The target was a MarR family transcriptional regulator from Clostridia, or possibly one domain of it. The site engaged by the binder, a nanobody, was largely helical and combined charged and hydrophobic side chains from the middle of the chain and its C-terminal end.

Target sequence: MEDRDLSIMLLKNIHVFHSIVKVIVSERNESRILTERQFFALKKMAEIDKMELKNLSKVLHVSTSSLCILLNKLVEQGYVYREEDKKDRRNTFYGITEKGSEVLEIEKADILKIINKKIELIDEDKREDLYKALDLVFDTLIGTLNN

Starting nanobody: QVQLVESGGGLVQAGGSLRLSCAASGRTSNIYAMGWFRQAQGKEREFVATIRWNNGRTYYTNSVKGRFTISRDDATNTVYLQMNSLKPEDTAIYYCAAVPLAFVGNLERPETYIYWGQGTQVTVSS

Modelled complex:
């Protein structure tokens, strides 16, 4: 396959995935509890222990000033807790609360319901092939990402 | 929280073999991949090998392909690095690392990995 043909095919797939994201956002517009940024922050925070702001900024790839604003909002909503480090008085740790985990699971379930409706439109005999193709795309492209 | 404990390092003559182990404990159900990095004295930490938990796919840096084999034991949440045909250039501290699913990215970059072990010294003498 020529490099030009692969580039065009990749671009087509990017547009398809973007269109799917747009549908999810549109269908959830009035029902969603979390903004997109809040959702992705909580999703990552649910998979780690509490972490100080500077380290969270690194792993979430968000400036410390933007992250501080986001976390303050999440603390207000009861989805994140703030805890001072007894060993270093300047360090503040942030972690997801049980309420935050619960709302995250609700939001994930709502997103998956919309995706499953799309999957129902796909011929059953094509679903396994699609799964394998998506796994190949994921595995191939993950190595090209910069952190 | 996930804790990683490496073992199996030591001194070996060139051409010899060692097997490193990394036992994962704690909240291990969300681990997407585990792997090995190494750091020689005066150098930056570099990628050696990683294995995806869900499908067993392996990734190796070019200099170890054919000599090193990474594997996983699901029953014990342990990752192994079988190192054969060792060379003096393989001398380094070897670190086990793990990445949860939500953080997955370029598996060859140390910045992708969230959890790290303390490291185990491997020394290959000529």
């Amino acid at each position: 396959m020529e490099d030009r043909d692969l580039s065009i095919m990749l671009l087509k797939n990017i547009h398809v995935f973007h269109s799917i994201v747009k549908v999810i956002v549109s269908e959830r517009n009035e029902s969603r509890i979390l903004t997109e940024r809040q959702f992705f922050a909580l999703k990552k925070m649910a998979e780690i222990d509490k972490m100080e702001l500077k380290n969270l900024s690194k792993v979430l790839h968000v400036s410390t000033s933007s992250l501080c604003i986001l976390l303050n909002k999440l603390v207000e909503q009861g989805y994140v807790y703030r805890e001072e480090d007894k060993k270093d008085r300047r360090n503040t740790f942030y972690g997801i609360t049980e309420k935050g985990s619960e709302v995250l699971e609700i939001e994930k379930a709502d997103i998956l319901k919309i995706i499953n409706k799309k999957i129902e439109l796909i011929d059953e005999d094509k679903r396994e092939d699609l799964y394998k193709a998506l796994d190949l795309v994921f595995d191939t492209l993950i190595g090209t990402l910069n952190n | 929280q996930v804790q990683l404990v490496e073992s199996g390092g030591g001194l070996v003559q060139a051409g010899g073999s060692l097997r490193l182990s990394c036992a994962a404990s704690g909240r291990t159900s969300n681990i997407y991949a585990m792997g090995w990095f190494r750091q020689a004295q005066g150098k930056e930490r570099e990628f050696v090998a990683t294995i995806r938990w869900n499908n067993g796919r392996t990734y190796y840096t070019n200099s170890v392909k054919g000599r090193f084999t990474i594997s996983r034991d699901d029953a014990t949440n342990t990752v192994y690095l079988q190192m054969n045909s060792l060379k003096p250039e393989d001398t380094a501290i070897y670190y086990c690392a793990a990445v949860p699913l939500a953080f997955v990215g370029n598996l060859e970059r140390p910045e992708t990995y969230i959890y790290w072990g303390q490291g185990t010294q491997v020394t290959v003498s000529s």

Every structure and binding effect here was predicted by computation, and none was measured. Numbering runs sequentially along each chain, without an antibody numbering scheme. Edits were always made in the nanobody, and the contact partners named are the target's.

## Design 1: positions 103 and 106

The first design changed phenylalanine 103 to tryptophan and asparagine 106 to leucine, both in CDR3. Phe103 had packed against Lys44, Ile48 and Val59, while Asn106 had hydrogen-bonded to the backbone of Gly143. Predicted binding was greatly weakened relative to the starting nanobody. No reliable complex emerged, so neither the larger ring nor the loss of the amide could be singled out.

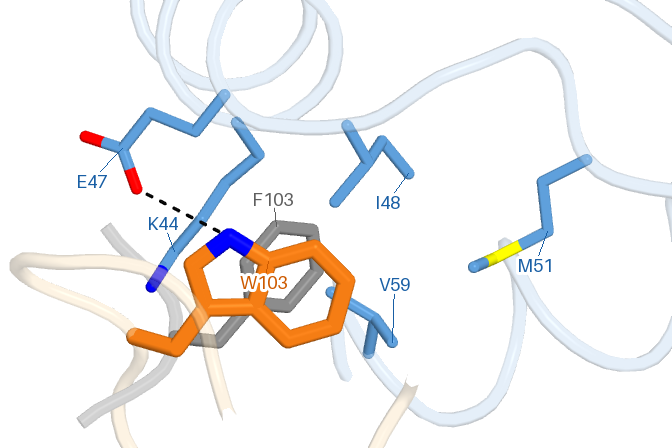
Phenylalanine 103 to tryptophan near Lys44, Ile48 and Val59, with the old side chain gray, the new one orange and target residues blue. Throughout, dashed lines are the polar contacts of just the one model drawn; the text follows the consensus of the predictions, so the two can differ.

## Design 2: positions 30 and 115

Asparagine 30 to isoleucine, in CDR1, was paired with tyrosine 115 to phenylalanine, in CDR3. Asn30 had rested against Glu47, and Tyr115 had hydrogen-bonded to that residue's backbone. The pair was predicted to be beneficial for binding and was carried forward. Ile30 still packed against Glu47, whereas Phe115 only grazed it. Isoleucine may have suited the glutamate's hydrocarbon stem, though the edits were not separated.

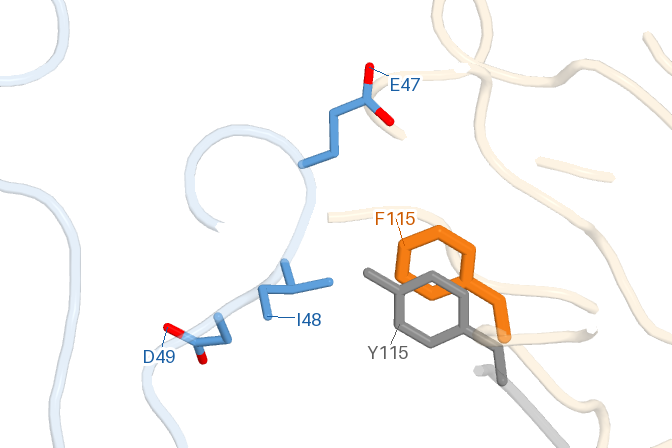
Tyrosine 115 to phenylalanine beside target Glu47, Ile48 and Asp49.

## Design 3: position 57

Arginine 57 to lysine altered a CDR2 residue that had formed salt bridges with Asp135 and Asp139. It appeared to have no clear effect on predicted binding and was not kept. Lys57 bridged only to Asp139, while the nanobody's Arg109 gained a hydrogen bond to the backbone of Asn146. Retaining the positive charge was probably enough at this acidic patch.

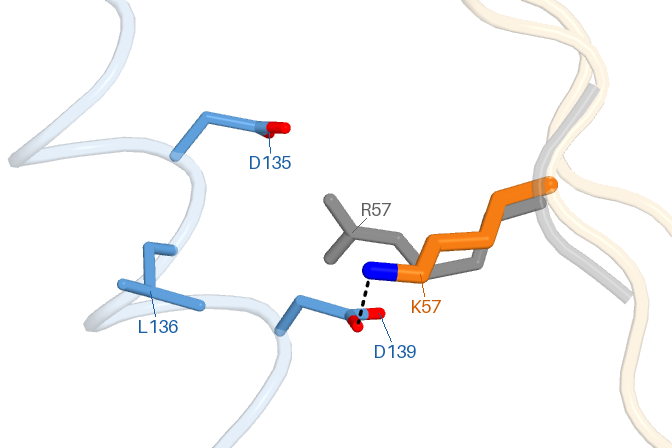
Arginine 57 to lysine near target Asp135 and Asp139.

## Design 4: positions 100 and 105

This design changed proline 100 to asparagine and glycine 105 to leucine in CDR3. Pro100 had packed against Glu47, and Gly105 had only brushed Ile142 and Asn147. The predicted outcome was a large loss of affinity, and no binding arrangement could be modelled with confidence. Proline restricts a backbone and glycine permits unusual turns, so either edit might have disturbed the loop.

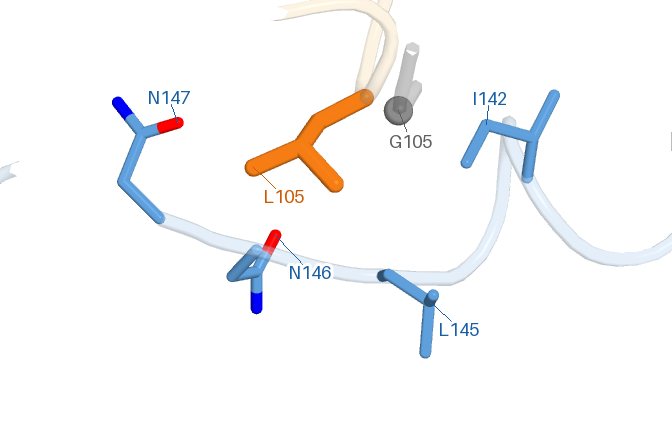
Glycine 105 to leucine near target Ile142, Asn146 and Asn147.

## Design 5: positions 108 and 115

Glutamate 108 to tyrosine came with phenylalanine 115 to tyrosine. Glu108, in CDR3, had made no lasting target contact, and Phe115 had scarcely reached Glu47. Predicted binding improved relative to the best design so far, and both edits were kept. Tyr108 packed against Gly143, where the absence of a side chain can leave room for a ring. Tyr115 recovered its hydrogen bond to the Glu47 backbone, and the nanobody's Gln1 gained contacts with Ala46, Glu47 and Ile48. Either edit could have supplied the gain.

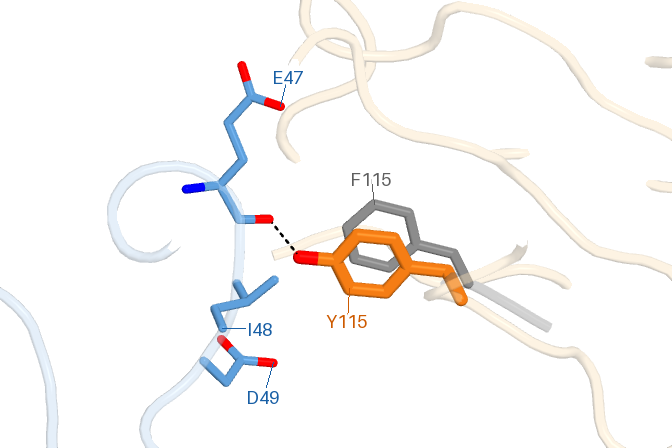
Phenylalanine 115 to tyrosine beside target Glu47, Ile48 and Asp49.

## Design 6: positions 27 and 59

The edits were arginine 27 to glutamine in CDR1 and tyrosine 59 to arginine in CDR2. Arg27 had hydrogen-bonded to the backbone of Ala46, and Tyr59 to Asp139. Together they were predicted to be detrimental and were dropped. Arg59 formed a salt bridge with Asp139, but Gln27 hardly reached Ala46, and the nanobody's Gln1 lost contacts nearby. With two nanobody arginines already facing Asp139, a third may have offered too little compensation.

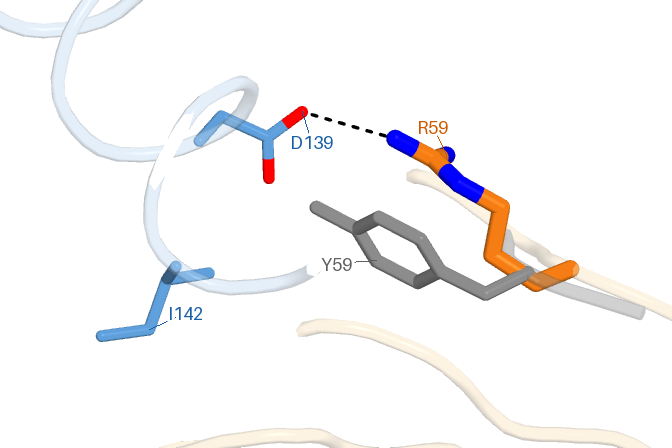
Tyrosine 59 to arginine near target Asp139 and Ile142.

## Design 7: position 105

Glycine 105 to valine added a branched side chain where there had been only a glancing contact with Ile142. It appeared to impair predicted binding and was discarded. The Val105 backbone hydrogen-bonded to Asn146, and neighboring loop residues gained contacts, but the nanobody's Leu101 lost its backbone hydrogen bond to Glu47. As with the earlier leucine, a side chain here may have distorted CDR3.

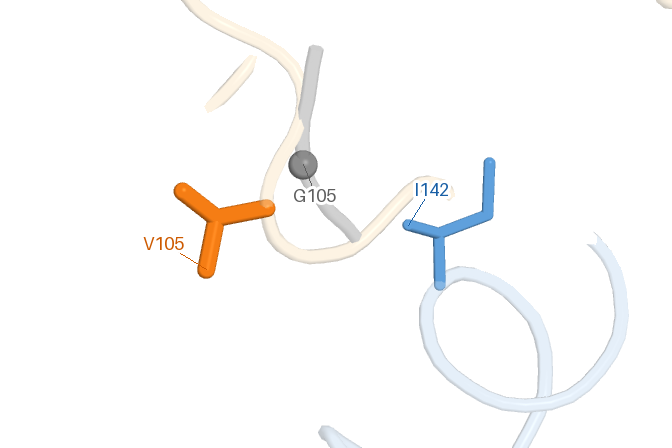
Glycine 105 to valine beside target Ile142.

## Design 8: positions 30 and 115

Isoleucine 30 to tyrosine was combined with tyrosine 115 to leucine. Ile30 had packed against Glu47, and Tyr115 had bonded to its backbone. The computed result was a large loss of affinity, and neither edit was kept. Tyr30 still touched Glu47, but Leu115 made no stable contact, and the nanobody's Gln1 lost its hydrogen bonds to Ala46 and Ile48. Both edits may have loosened this edge of the interface.

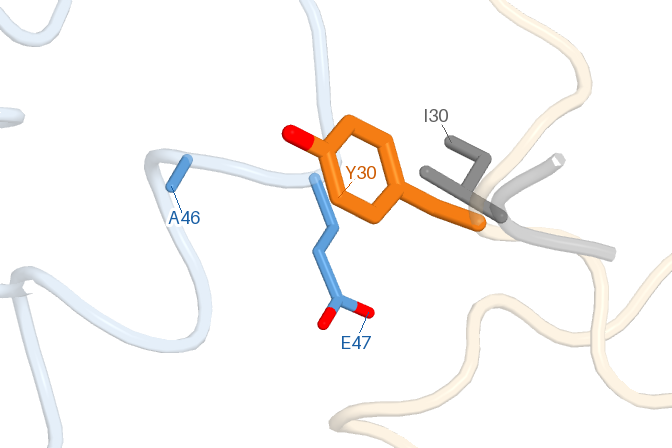
Isoleucine 30 to tyrosine near target Ala46 and Glu47.

## Design 9: position 115

Tyrosine 115 to glutamine replaced the ring whose hydroxyl had bonded to the Glu47 backbone. Modelled binding weakened relative to the best design so far, so tyrosine stayed. Gln115 made only faint contact with Glu47, and the nanobody's Gln1 again lost both hydrogen bonds to Ala46 and Ile48. Polarity alone seemed insufficient without tyrosine's reach and rigidity.

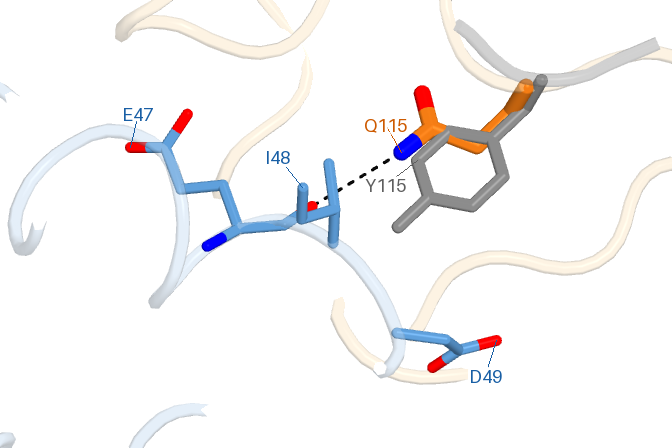
Tyrosine 115 to glutamine beside target Glu47, Ile48 and Asp49.

## Design 10: position 32

Tyrosine 32 to phenylalanine removed the hydroxyl from a CDR1 ring that had packed against Phe138. The edit was predicted to be beneficial and was carried forward. Phe32 kept that packing, although the nanobody's Arg52 lost its salt bridge with Asp139. No new contact explained the gain, but a nonpolar ring may have been easier to bury against the target's phenylalanine.

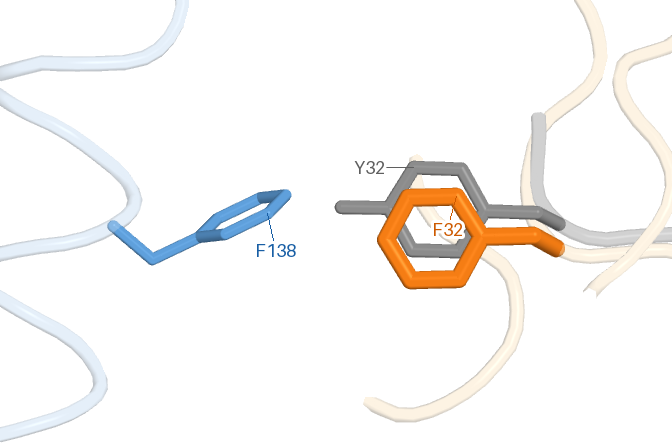
Tyrosine 32 to phenylalanine against target Phe138.

## Design 11: positions 53 and 57

Tryptophan 53 to valine accompanied arginine 57 to lysine in CDR2. Trp53 had no persistent target contact, while Arg57 had bridged to Asp135 and Asp139. The pair appeared to leave predicted binding about the same and was not adopted. Val53 also stayed clear of the target, and Lys57 this time bridged to Asp135. Again, positive charge seemed to matter more than the exact pairing.

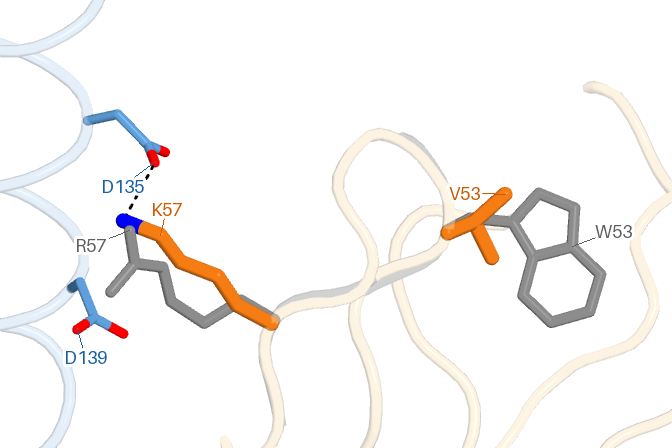
Arginine 57 to lysine and tryptophan 53 to valine, shown with target Asp135 and Asp139.

## Design 12: positions 100 and 112

The edits were proline 100 to isoleucine and threonine 112 to arginine, both in CDR3. Pro100 had lain against Glu47, and Thr112 had hydrogen-bonded to Asn147. The prediction was a loss of affinity, and both were set aside. Ile100 kept the Glu47 contact, while Arg112 packed against Asn147 and hydrogen-bonded to His61. These contacts did not explain the decline, though losing proline's rigidity might have contributed.

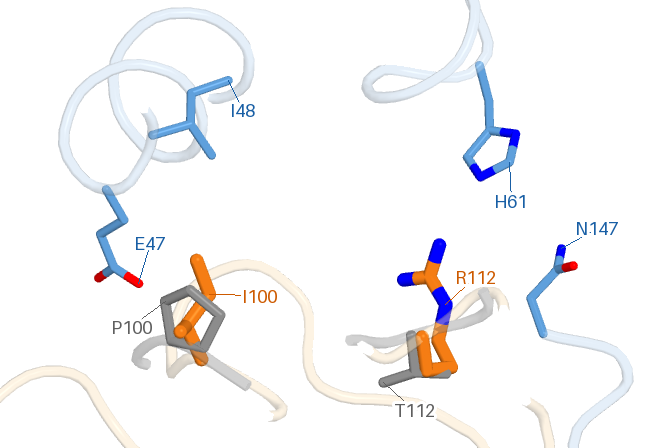
Threonine 112 to arginine and proline 100 to isoleucine, shown with target Glu47, His61 and Asn147.

## Design 13: position 30

Isoleucine 30 to histidine placed a polar ring where an aliphatic side chain had packed against Glu47. Predicted binding weakened relative to the best design so far, and isoleucine remained. His30 still touched Glu47, but the nanobody's Gln1 lost contacts with Ala46, Glu47 and Ile48. This suggested that position 30 also helped seat the nanobody's N-terminus.

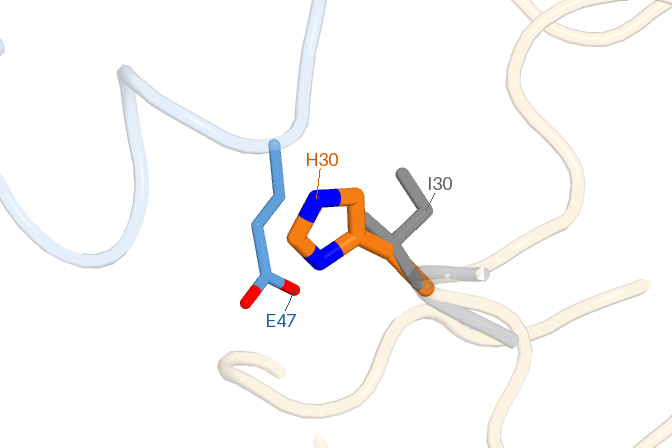
Isoleucine 30 to histidine beside target Glu47.

## Design 14: positions 30 and 32

Isoleucine 30 to asparagine and phenylalanine 32 to tyrosine restored the starting residues at positions that had packed against Glu47 and Phe138, respectively. The pair was predicted to be strongly detrimental and was rejected. Both contacts persisted, and the nanobody's Arg52 regained its Asp139 salt bridge, but its Gln1 lost the same contacts as with His30. The result fitted a preference for nonpolar side chains at both positions.

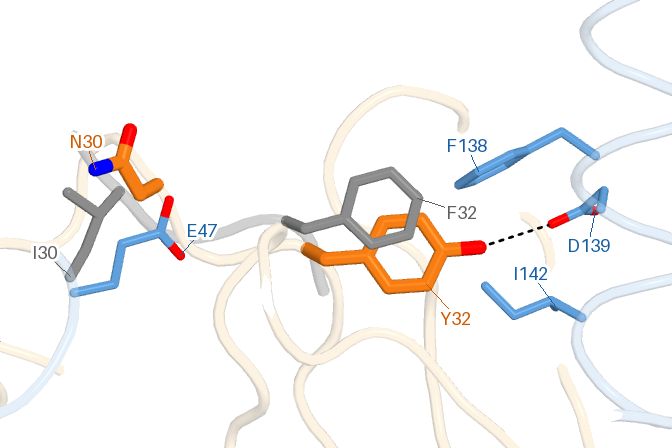
Phenylalanine 32 to tyrosine and isoleucine 30 to asparagine, shown with target Glu47 and Phe138.

## Design 15: positions 103 and 107

Phenylalanine 103 to tryptophan was paired with leucine 107 to alanine in CDR3. Phe103 had sat against Lys44, Ile48 and Val59, and Leu107 against Ile142. The edits appeared to impair predicted binding severely and were not kept. Trp103 added contact with Leu60 and a hydrogen bond to the Lys44 backbone. However, Ala107 lost hold of Ile142, and the nanobody's Asn106 and Tyr108 lost contacts with Leu145 and Gly143, respectively. Truncating leucine may have loosened this stretch, but tryptophan could also have shifted the loop.

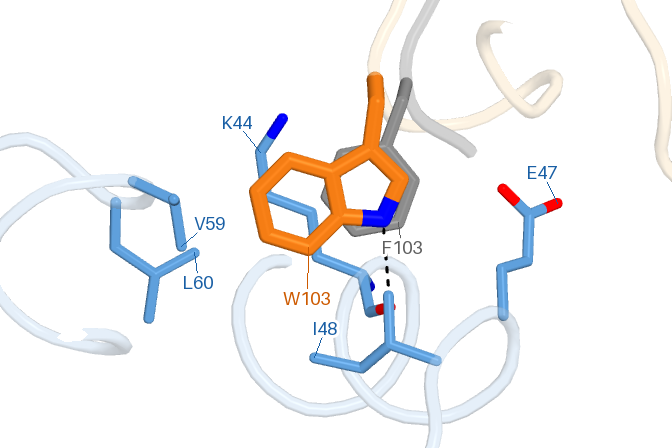
Phenylalanine 103 to tryptophan among target Lys44, Ile48, Val59 and Leu60.

## The resulting nanobody

Design 10 was the best overall, with a confidently modelled interface and far better predicted binding than the start. It carried asparagine 30 to isoleucine, tyrosine 32 to phenylalanine and glutamate 108 to tyrosine.

Final sequence: QVQLVESGGGLVQAGGSLRLSCAASGRTSIIFAMGWFRQAQGKEREFVATIRWNNGRTYYTNSVKGRFTISRDDATNTVYLQMNSLKPEDTAIYYCAAVPLAFVGNLYRPETYIYWGQGTQVTVSS

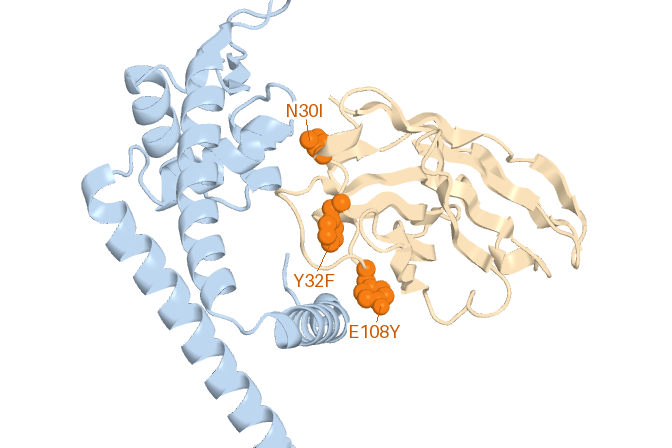
The final complex, with the target pale blue, the nanobody pale orange and side chains that differ from the start as orange spheres.

Around the target's Glu47, the predictions favored nonpolar packing from nanobody Ile30 and hydrogen bonds from Tyr115 and the CDR3 backbone, with Gln1 and Arg27 bonding to the target backbone nearby. At the target's Phe138, they favored phenylalanine over tyrosine at position 32. The acidic Asp135 and Asp139 were met by nanobody Arg52, Tyr59 and a positive residue at 57, where arginine and lysine served about equally. The favored CDR3 set Phe103 against the target's Ile48 and Val59, Leu107 against Ile142, and Asn106 and Tyr108 against Gly143.

The predictions argued against histidine at nanobody position 30, glutamine at 115 and added bulk at Gly105. Replacing Pro100 or enlarging Phe103 also looked unfavorable, although those edits were only tried in pairs. New contacts alone did not secure better predicted binding, especially when established ones were lost elsewhere.